# Fitting a helical minibinder to type III pantothenate kinase

The target is type III pantothenate kinase from Thermosipho melanesiensis, an enzyme that catalyzes the first step of coenzyme A biosynthesis. The site on it mixes hydrophobic side chains, such as tyrosine and isoleucine, with charged ones and stretches of exposed backbone. All structures and substitution effects described here are computed predictions rather than measurements.

Target sequence: MKILFDVGNTHTTVALTENGKFFKIKRISTYSIQTEDELYAYLKVFFGETYDEVIVSSVVPNINHVFEFFSKKYAGKSAIFLNAQSYKGITWNVKIPSEIGADRVANIIAAERDYGKDAIVVDFGTAITIDILKEKSYEGGIIIPGFSMMINALFKGTAKLPKVELKPFNGFIGKDTESNIRIGIINTVVEGIGSVINKIKNENFRDVPVIFTGGQSKIIMDYKRDVIYDLELGLRGIYYFYESVVS

Starting binder, 73 residues: GREITEEDLELAINRLESLYNLFVRRVRRALEDLRAAGGPGNPAAREEAERRIAEAAEDFVRAVRVVLDDLFR

In silico complex, binder last:
Amino acid sequence: MKILFDVGNTHTTVALTENGKFFKIKRISTYSIQTEDELYAYLKVFFGETYDEVIVSSVVPNINHVFEFFSKKYAGKSAIFLNAQSYKGITWNVKIPSEIGADRVANIIAAERDYGKDAIVVDFGTAITIDILKEKSYEGGIIIPGFSMMINALFKGTAKLPKVELKPFNGFIGKDTESNIRIGIINTVVEGIGSVINKIKNENFRDVPVIFTGGQSKIIMDYKRDVIYDLELGLRGIYYFYESVVS
Amino acid sequence: GREITEEDLELAINRLESLYNLFVRRVRRALEDLRAAGGPGNPAAREEAERRIAEAAEDFVRAVRVVLDDLFR
């Protein structure tokens, strides 16, 4: 059995797989990860006591040593850390490929493998990212604040605005401050991303899969229906990366 | 095993609908381009249209398998 870690700034997703099909998936707070033994004590209840491989996609370098120690102690070998430059199935056509967040690398790998040589990936995480795959070449992307970050900016940055709960809403004009904020943030992001995607598409790139992923993508499913929702894209990307480097 | 919830079924159906619509658009464009190039009587244009449609079909089947694998997990 292989264990995959998708280490984000807020949450870490842990998945157990044998052959790329996920048997168990658990989400934990990234802030709760301190030592390999505490991590193991928590995880062994869900995932068992031993692992053949540990594969890590991480955007939090300060705790990467925890996963390496975990792998050495409980899998008997070094962890495999996902990075763009070790993956040869994609041309990374940007100025500094090592800057690409591991989560974005995983998304692009899976998009190519599962959807074809062309794709647009939108990931609704802590930040919202848009990433462009064309002819198996990563052509770059866009980063904006995620929904929670926008809500917190209004709450922290003003004297009177409340911290609103992120949830679906009907209509386009709010009747109170809370709905003003919720409608404004959700509709601006949905309409803005739609417009940006349309501008990225052109005569030669019009009919490509547009894939929405990330935990907060569920909030917009009723608002945007002409895209492909794939919530586990990144996890499959981590596994496909592993396959590529051990083959 | 895991039960298929109503939410799981709805997500799978939405994904399949989006994939189907994408497939149809790719086929339509290939056929429109073939017609603009003189139709099936142009061997090079016909071969290109057949290649593009085959590619669209392969991508569609691959993506449908991902949806089914996720649903049956």
């Amino acid at each position: 059995m292989k264990i995959l870690f998708d280490v984000g700034n807020t949450h870490t997703t842990v998945a157990l797989t044998e052959n790329g099909k996920f048997f168990k998936i658990k989400r934990i707070s990234t802030y709760s990860i301190q030592t390999e033994d505490e991590l193991y004590a928590y995880l062994k209840v869900f995932f068992g006591e031993t692992y053949d491989e540990v594969i890590v996609s991480s955007v939090v370098p300060n705790i990467n040593h925890v996963f390496e120690f975990f792998s050495k102690k409980y899998a008997g070998k070094s962890a495999i850390f996902l990075n763009a430059q070790s993956y040869k199935g994609i041309t990374w056509n940007v100025k500094i490929p090592s800057e690409i967040g591991a989560d974005r690398v995983a998304n692009i790998i899976a998009a190519e493998r599962d959807y074809g040589k062309d794709a647009i990936v939108v990931d609704f995480g802590t930040a919202i990212t848009i990433d462009i795959l064309k002819e198996k070449s990563y052509e770059g992307g866009i980063i904006i604040p995620g929904f929670s970050m926008m809500i917190n900016a209004l709450f922290k940055g003003t004297a009177k605005l409340p911290k609103v709960e992120l949830k679906p809403f009907n209509g386009f004009i709010g009747k109170d401050t809370e709905s003003n904020i919720r409608i404004g943030i959700i509709n601006t992001v949905v309409e803005g991303i739609g417009s940006v995607i349309n501008k990225i598409k052109n005569e030669n790139f019009r009919d490509v899969p547009v894939i929405f992923t990330g935990g907060q993508s569920k909030i917009i499913m009723d608002y945007k229906r002409d895209v492909i929702y794939d919530l586990e894209l990144g996890l499959r990307g981590i596994y496909y990366f592993y396959e590529s480097v051990v083959s | 095993g895991r039960e298929i919830t109503e939410e799981d079924l709805e997500l799978a159906i939405n994904r399949l609908e989006s994939l189907y619509n994408l497939f149809v658009r790719r086929v339509r464009r290939a056929l429109e381009d073939l017609r603009a190039a003189g139709g099936p009587g142009n061997p090079a244009a016909r071969e290109e249209a057949e290649r593009r449609i085959a590619e669209a079909a392969e991508d569609f089947v691959r993506a449908v398998r991902v949806v089914l694998d996720d649903l049956f997990r």

In the starting model, the binder's first helix rests Leu11 on target Met221, Leu19 on target Tyr115 and Ile228, and Leu22 on the target loop from Asp207 to Pro209. Its second helix crosses target Asp114 and Tyr115. Each variant is made from, and compared with, the current lead, meaning the best design so far.

## The margins of the two helices

Changing binder Asn14 to Gln and Val64 to Ala makes the modelled interface deteriorate sharply. Neither original residue has a steady target contact, and the variant cannot be placed reliably, so contacts do not explain the loss. The starting design remains the current lead.

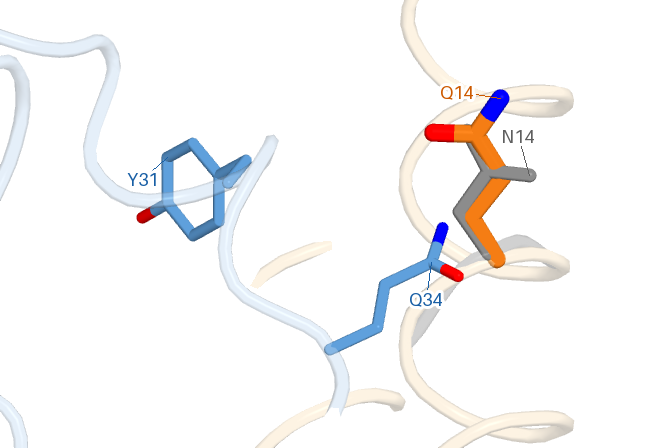
Asn14 to Gln near target Tyr31 and Gln34, with the old binder overlaid on the new pose, the old side chain gray, the new one orange and target residues blue. Here and below, any dashes link polar atoms that lie close in one sampled model; only those that persist from model to model count as bonds in the text.

## The acidic patch and the strand at target Ile228

With binder Glu50 to Arg and Asp70 to Glu, computed binding goes far down. Glu50 has no regular partner, while Asp70 sits near the like charges of target Asp230 and Glu232. Glutamate keeps that charge on a longer arm, but the variant's pose is too uncertain to blame either substitution. Both are dropped.

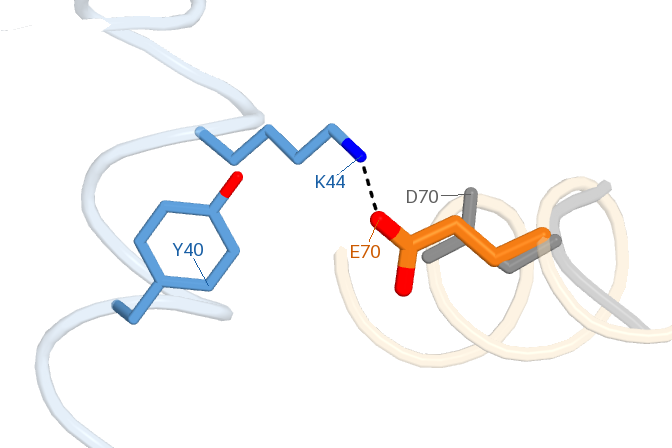
Asp70 to Glu with target Tyr40 and Lys44, the old binder overlaid on the new pose.

Binder Ser18 to Ala with Asp70 to Asn has a slightly positive predicted effect. Ala18 gives up serine's hydrogen bond to the backbone of target Val227 but still rests against target Ile228. The neutral Asn70 only grazes target Asp230, Glu232 and Arg236. Relief of charge repulsion is a plausible explanation, though that substitution is never tested alone. This variant becomes the current lead.

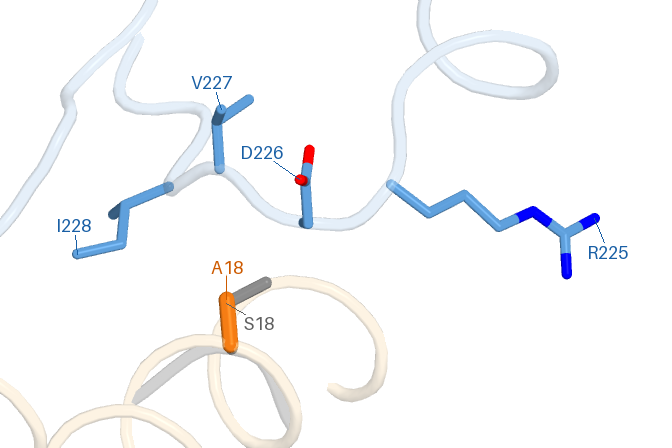
Ser18 to Ala beside target Arg225, Asp226, Val227 and Ile228.

After binder Asn21 to Glu and Ala54 to Arg, the modelled interface improves slightly, and both are carried forward. Neither position holds a target contact before or after. Elsewhere, binder Asp69 loses a salt bridge to target Lys21, and binder Arg73 loses a hydrogen bond to the backbone of target Phe22. The contacts leave the gain unexplained.

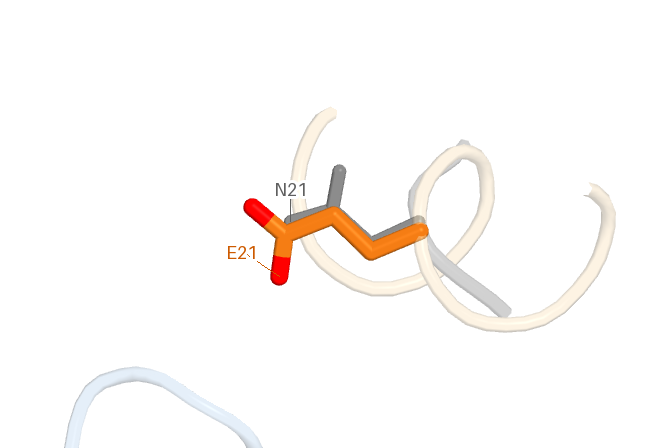
Asn21 to Glu, with no target residue close enough to draw.

Pairing binder Asn14 to Gln with Ala18 to Ser leaves computed binding about level. Where Asn14 only brushes the target, Gln14 hydrogen bonds to the backbone of target Arg225 and Val227 and lies against target Tyr229. Ser18 regains its bond to target Val227. Polar groups must shed water to form such bonds, which may be why they bring no net benefit. The current lead stands.

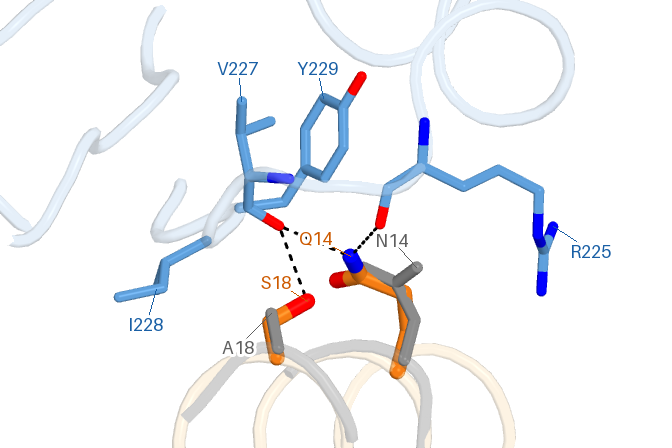
Asn14 to Gln and Ala18 to Ser along target Arg225, Val227, Ile228 and Tyr229.

## Around target Tyr115 and Asp207

Binder Arg62 to His with Ala63 to Tyr is predicted to be very harmful. In the current lead, Arg62 hydrogen bonds to the backbone of target Arg113 and leans on target Asp114, while Ala63 sits against target Tyr115. Histidine may lack the reach, or tyrosine may crowd a spot suited to a methyl group. With no dependable pose, both ideas remain guesses, and the pair is discarded.

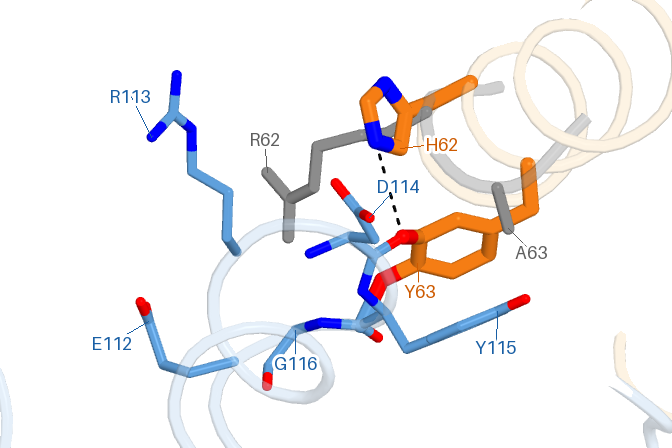
Ala63 to Tyr and Arg62 to His by target Arg113, Asp114 and Tyr115.

Substituting binder Arg25 to Leu and Val66 to His sends computed binding steeply down. Leucine cannot replace Arg25's salt bridge to target Asp207, and histidine is larger and more polar than the valine nestled against target Asp114 and Arg236. Either could matter, but the prediction settles on no clear placement. Neither is kept.

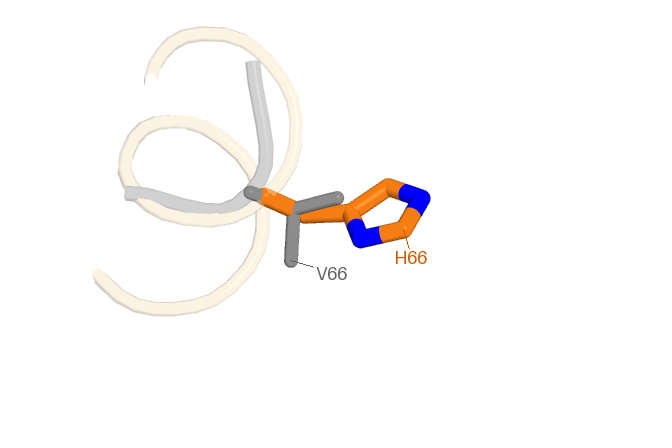
Val66 to His, with the old binder overlaid on the new pose and no target residue near enough to draw.

For binder Ala37 to Ser and Val67 to Ala, the predicted effect is slightly positive, and both join the current lead. Neither position engages the target steadily. Elsewhere, binder Arg15 shifts its packing from target Tyr229 to Ile228, and binder Asp69 and Arg73 recover their bonds to target Lys21 and Phe22. A small adjustment in how the helices sit could be responsible.

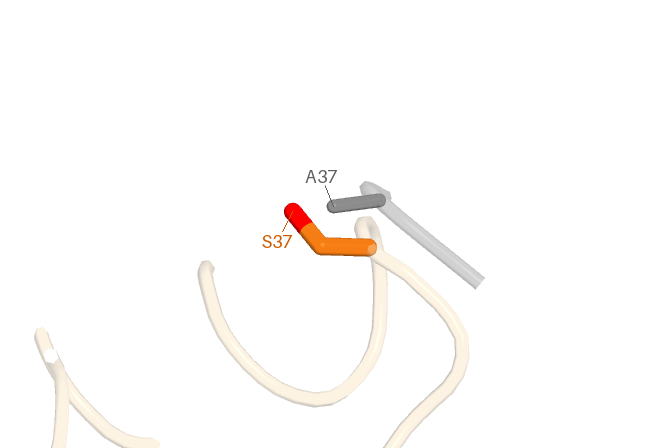
Ala37 to Ser, with no target residue within drawing distance.

With binder Ala18 to Tyr and Arg62 to Asn, the modelled interface deteriorates. Tyr18 reaches well beyond alanine's contact with target Ile228, touching target Pro209, Asp226 and Val227 and hydrogen bonding to the backbone of target Val208 and Val210. The shorter Asn62, however, hardly reaches target Asp114, and binder Arg15 loses a hydrogen bond to target Tyr115. Those losses may outweigh the new contacts, or the ring may itself displace the helix. The variant is set aside.

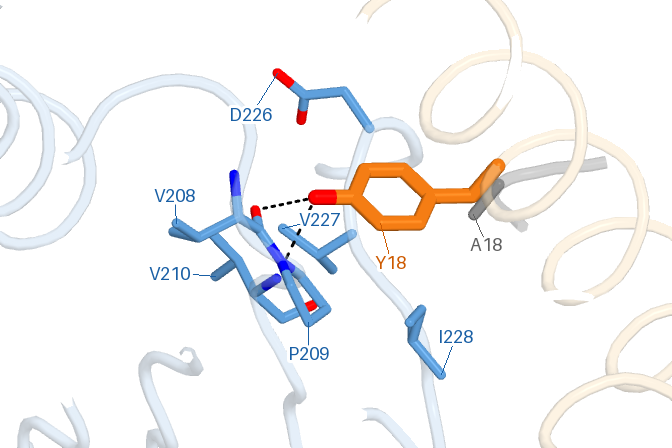
Ala18 to Tyr among target Val208 to Val210 and Asp226 to Ile228.

Binder Arg29 to Lys plus Asp59 to Tyr has a strongly negative predicted effect. Arg29 lies along target Arg206 and forms a salt bridge with target Asp207, and lysine keeps neither contact despite its matching charge. Tyr59 spreads across target Asp114, Tyr115 and Gly116, where aspartate meets only Tyr115. Binder Leu19 also loses contact with target Ile228, suggesting that the lost anchor, the added bulk or both disturb the central packing. The current lead is unchanged.

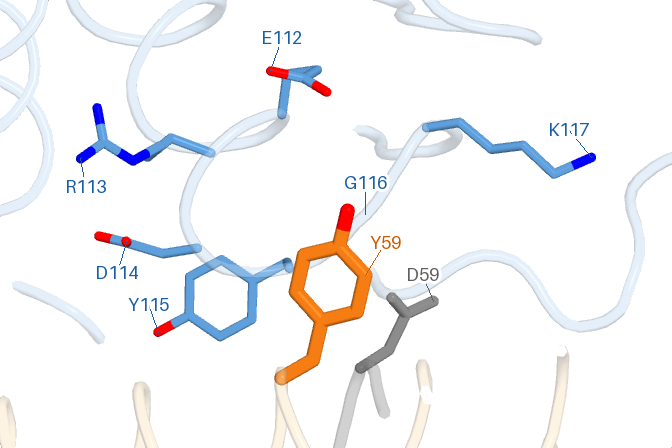
Asp59 to Tyr against the target stretch from Glu112 to Lys117.

## Around the turn between the helices

Changing binder Asp33 to Glu and Pro43 to Arg is predicted to be harmless but no help. Neither position has a steady target partner in either form. Contacts shuffle elsewhere, with binder Asn14 gaining a hydrogen bond to the backbone of target Tyr229 and binder Arg15 losing its bond to target Tyr115. The pair is not adopted.

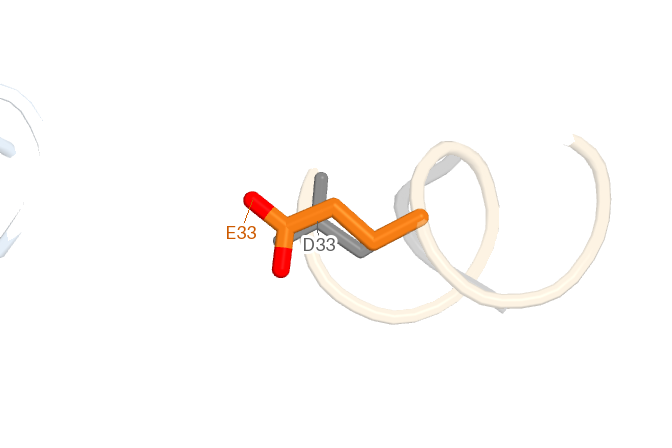
Asp33 to Glu, with no target residue close enough to show.

Binder Pro40 to Ser with Glu50 to Ala nudges computed binding up, and the variant becomes the current lead. Both positions lack steady target contacts, and binder Asp69 loses its salt bridge to target Lys21, so the interface offers no explanation. Serine loosens a loop and alanine favors a helix, making an effect through the binder's own fold possible.

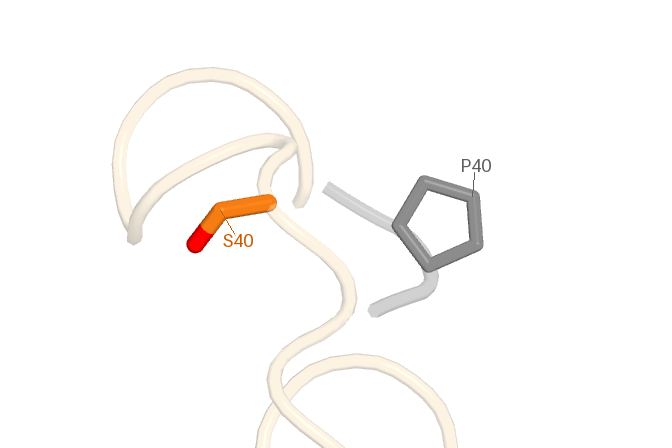
Pro40 to Ser, with the old binder overlaid on the new pose and no target residue in drawing range.

## The contact face and its periphery

On changing binder Arg62 to Asp and Val66 to Gln, the modelled interface deteriorates badly. Asp62 loses arginine's hydrogen bond to the backbone of target Arg113 and only skims target Asp114, a like charge. Gln66 keeps valine's contacts with target Asp114 and Arg236, though with a polar side chain. Lost reach at position 62 would fit the histidine and asparagine results, but each comes with a second substitution. Neither change is retained.

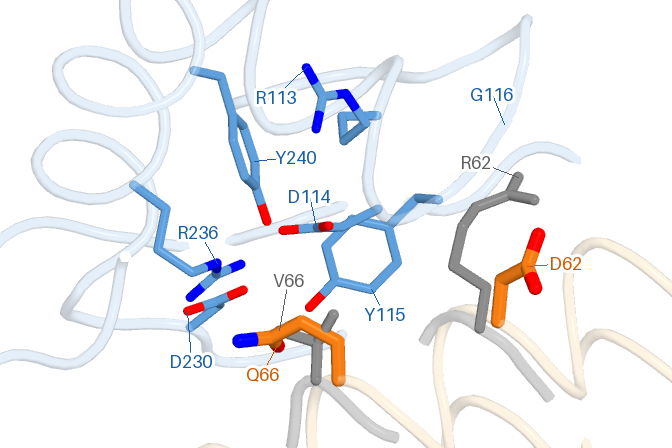
Val66 to Gln and Arg62 to Asp near target Arg113, Asp114, Tyr115 and Arg236.

Binder Glu6 to Gln with Ala18 to Ser has an essentially neutral predicted effect, so the current lead holds. Position 6 makes no lasting contact. Ser18 hydrogen bonds to the backbone of target Arg225 and Val227 while staying on target Ile228, and binder Arg29 loses its salt bridge to target Asp207. Again, serine and alanine look about equally suitable.

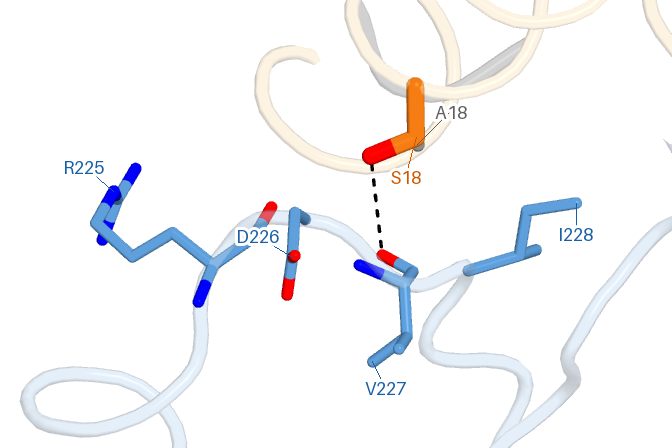
Ala18 to Ser next to target Arg225, Asp226, Val227 and Ile228.

With binder Ser37 to Ala and Arg54 to Glu, computed binding stays about the same, and neither is taken up. Both positions remain without steady target partners, while binder Arg15 moves its packing from target Ile228 back to Tyr229. Ser37 and Arg54 each arrived in a slightly improved variant, yet neither appears essential.

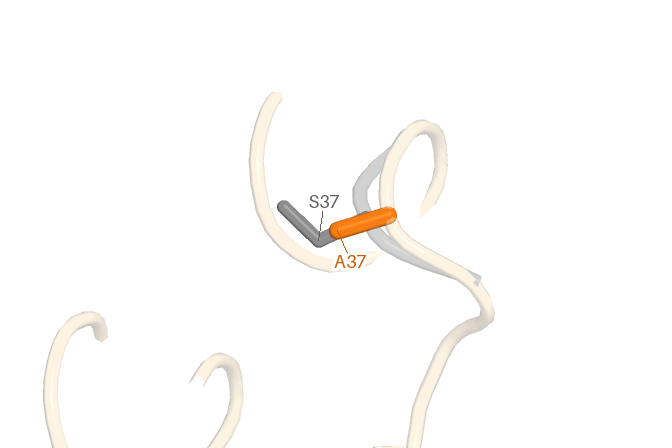
Ser37 to Ala, with no target residue near enough to show.

## The whole interface

The best design overall carries Ser18 to Ala, Asn21 to Glu, Ala37 to Ser, Pro40 to Ser, Glu50 to Ala, Ala54 to Arg, Val67 to Ala and Asp70 to Asn. Its slight gains add up to a confidently modelled interface, with computed binding far better than at the start.

Final sequence: GREITEEDLELAINRLEALYELFVRRVRRALEDLRASGGSGNPAAREEAARRIREAAEDFVRAVRVALDNLFR

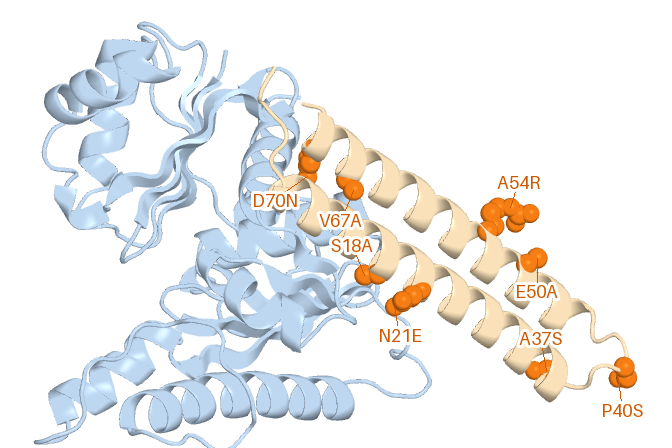
The final complex, with the target pale blue, the binder pale orange and side chains that differ from the start as orange spheres.

The predictions favor a hydrophobic stripe on the binder's first helix: Leu11 on target Met221 and Leu231, Leu19 on target Tyr115 and Ile228, and Leu22 on target Val208 and Pro209. These leucines are never varied, so their role is inferred from contacts. Salt bridges flank them, joining binder Glu7 to target Lys218, binder Arg15 to target Asp230, and binder Arg25 and Arg29 to target Asp207. Binder position 18 suits a small alanine or serine.

Along the second helix and tail, the favored binder keeps a long Arg62 reaching the target backbone, compact Ala63 and Val66, a neutral Asn70 near the acidic patch, and Arg73 paired with target Glu232. With the caveat that substitutions come in pairs, the predictions argue against replacing binder arginines 25, 29 or 62, and against larger side chains at positions 18, 59, 63 or 66. Extra hydrogen bonds to this target do not reliably raise computed binding.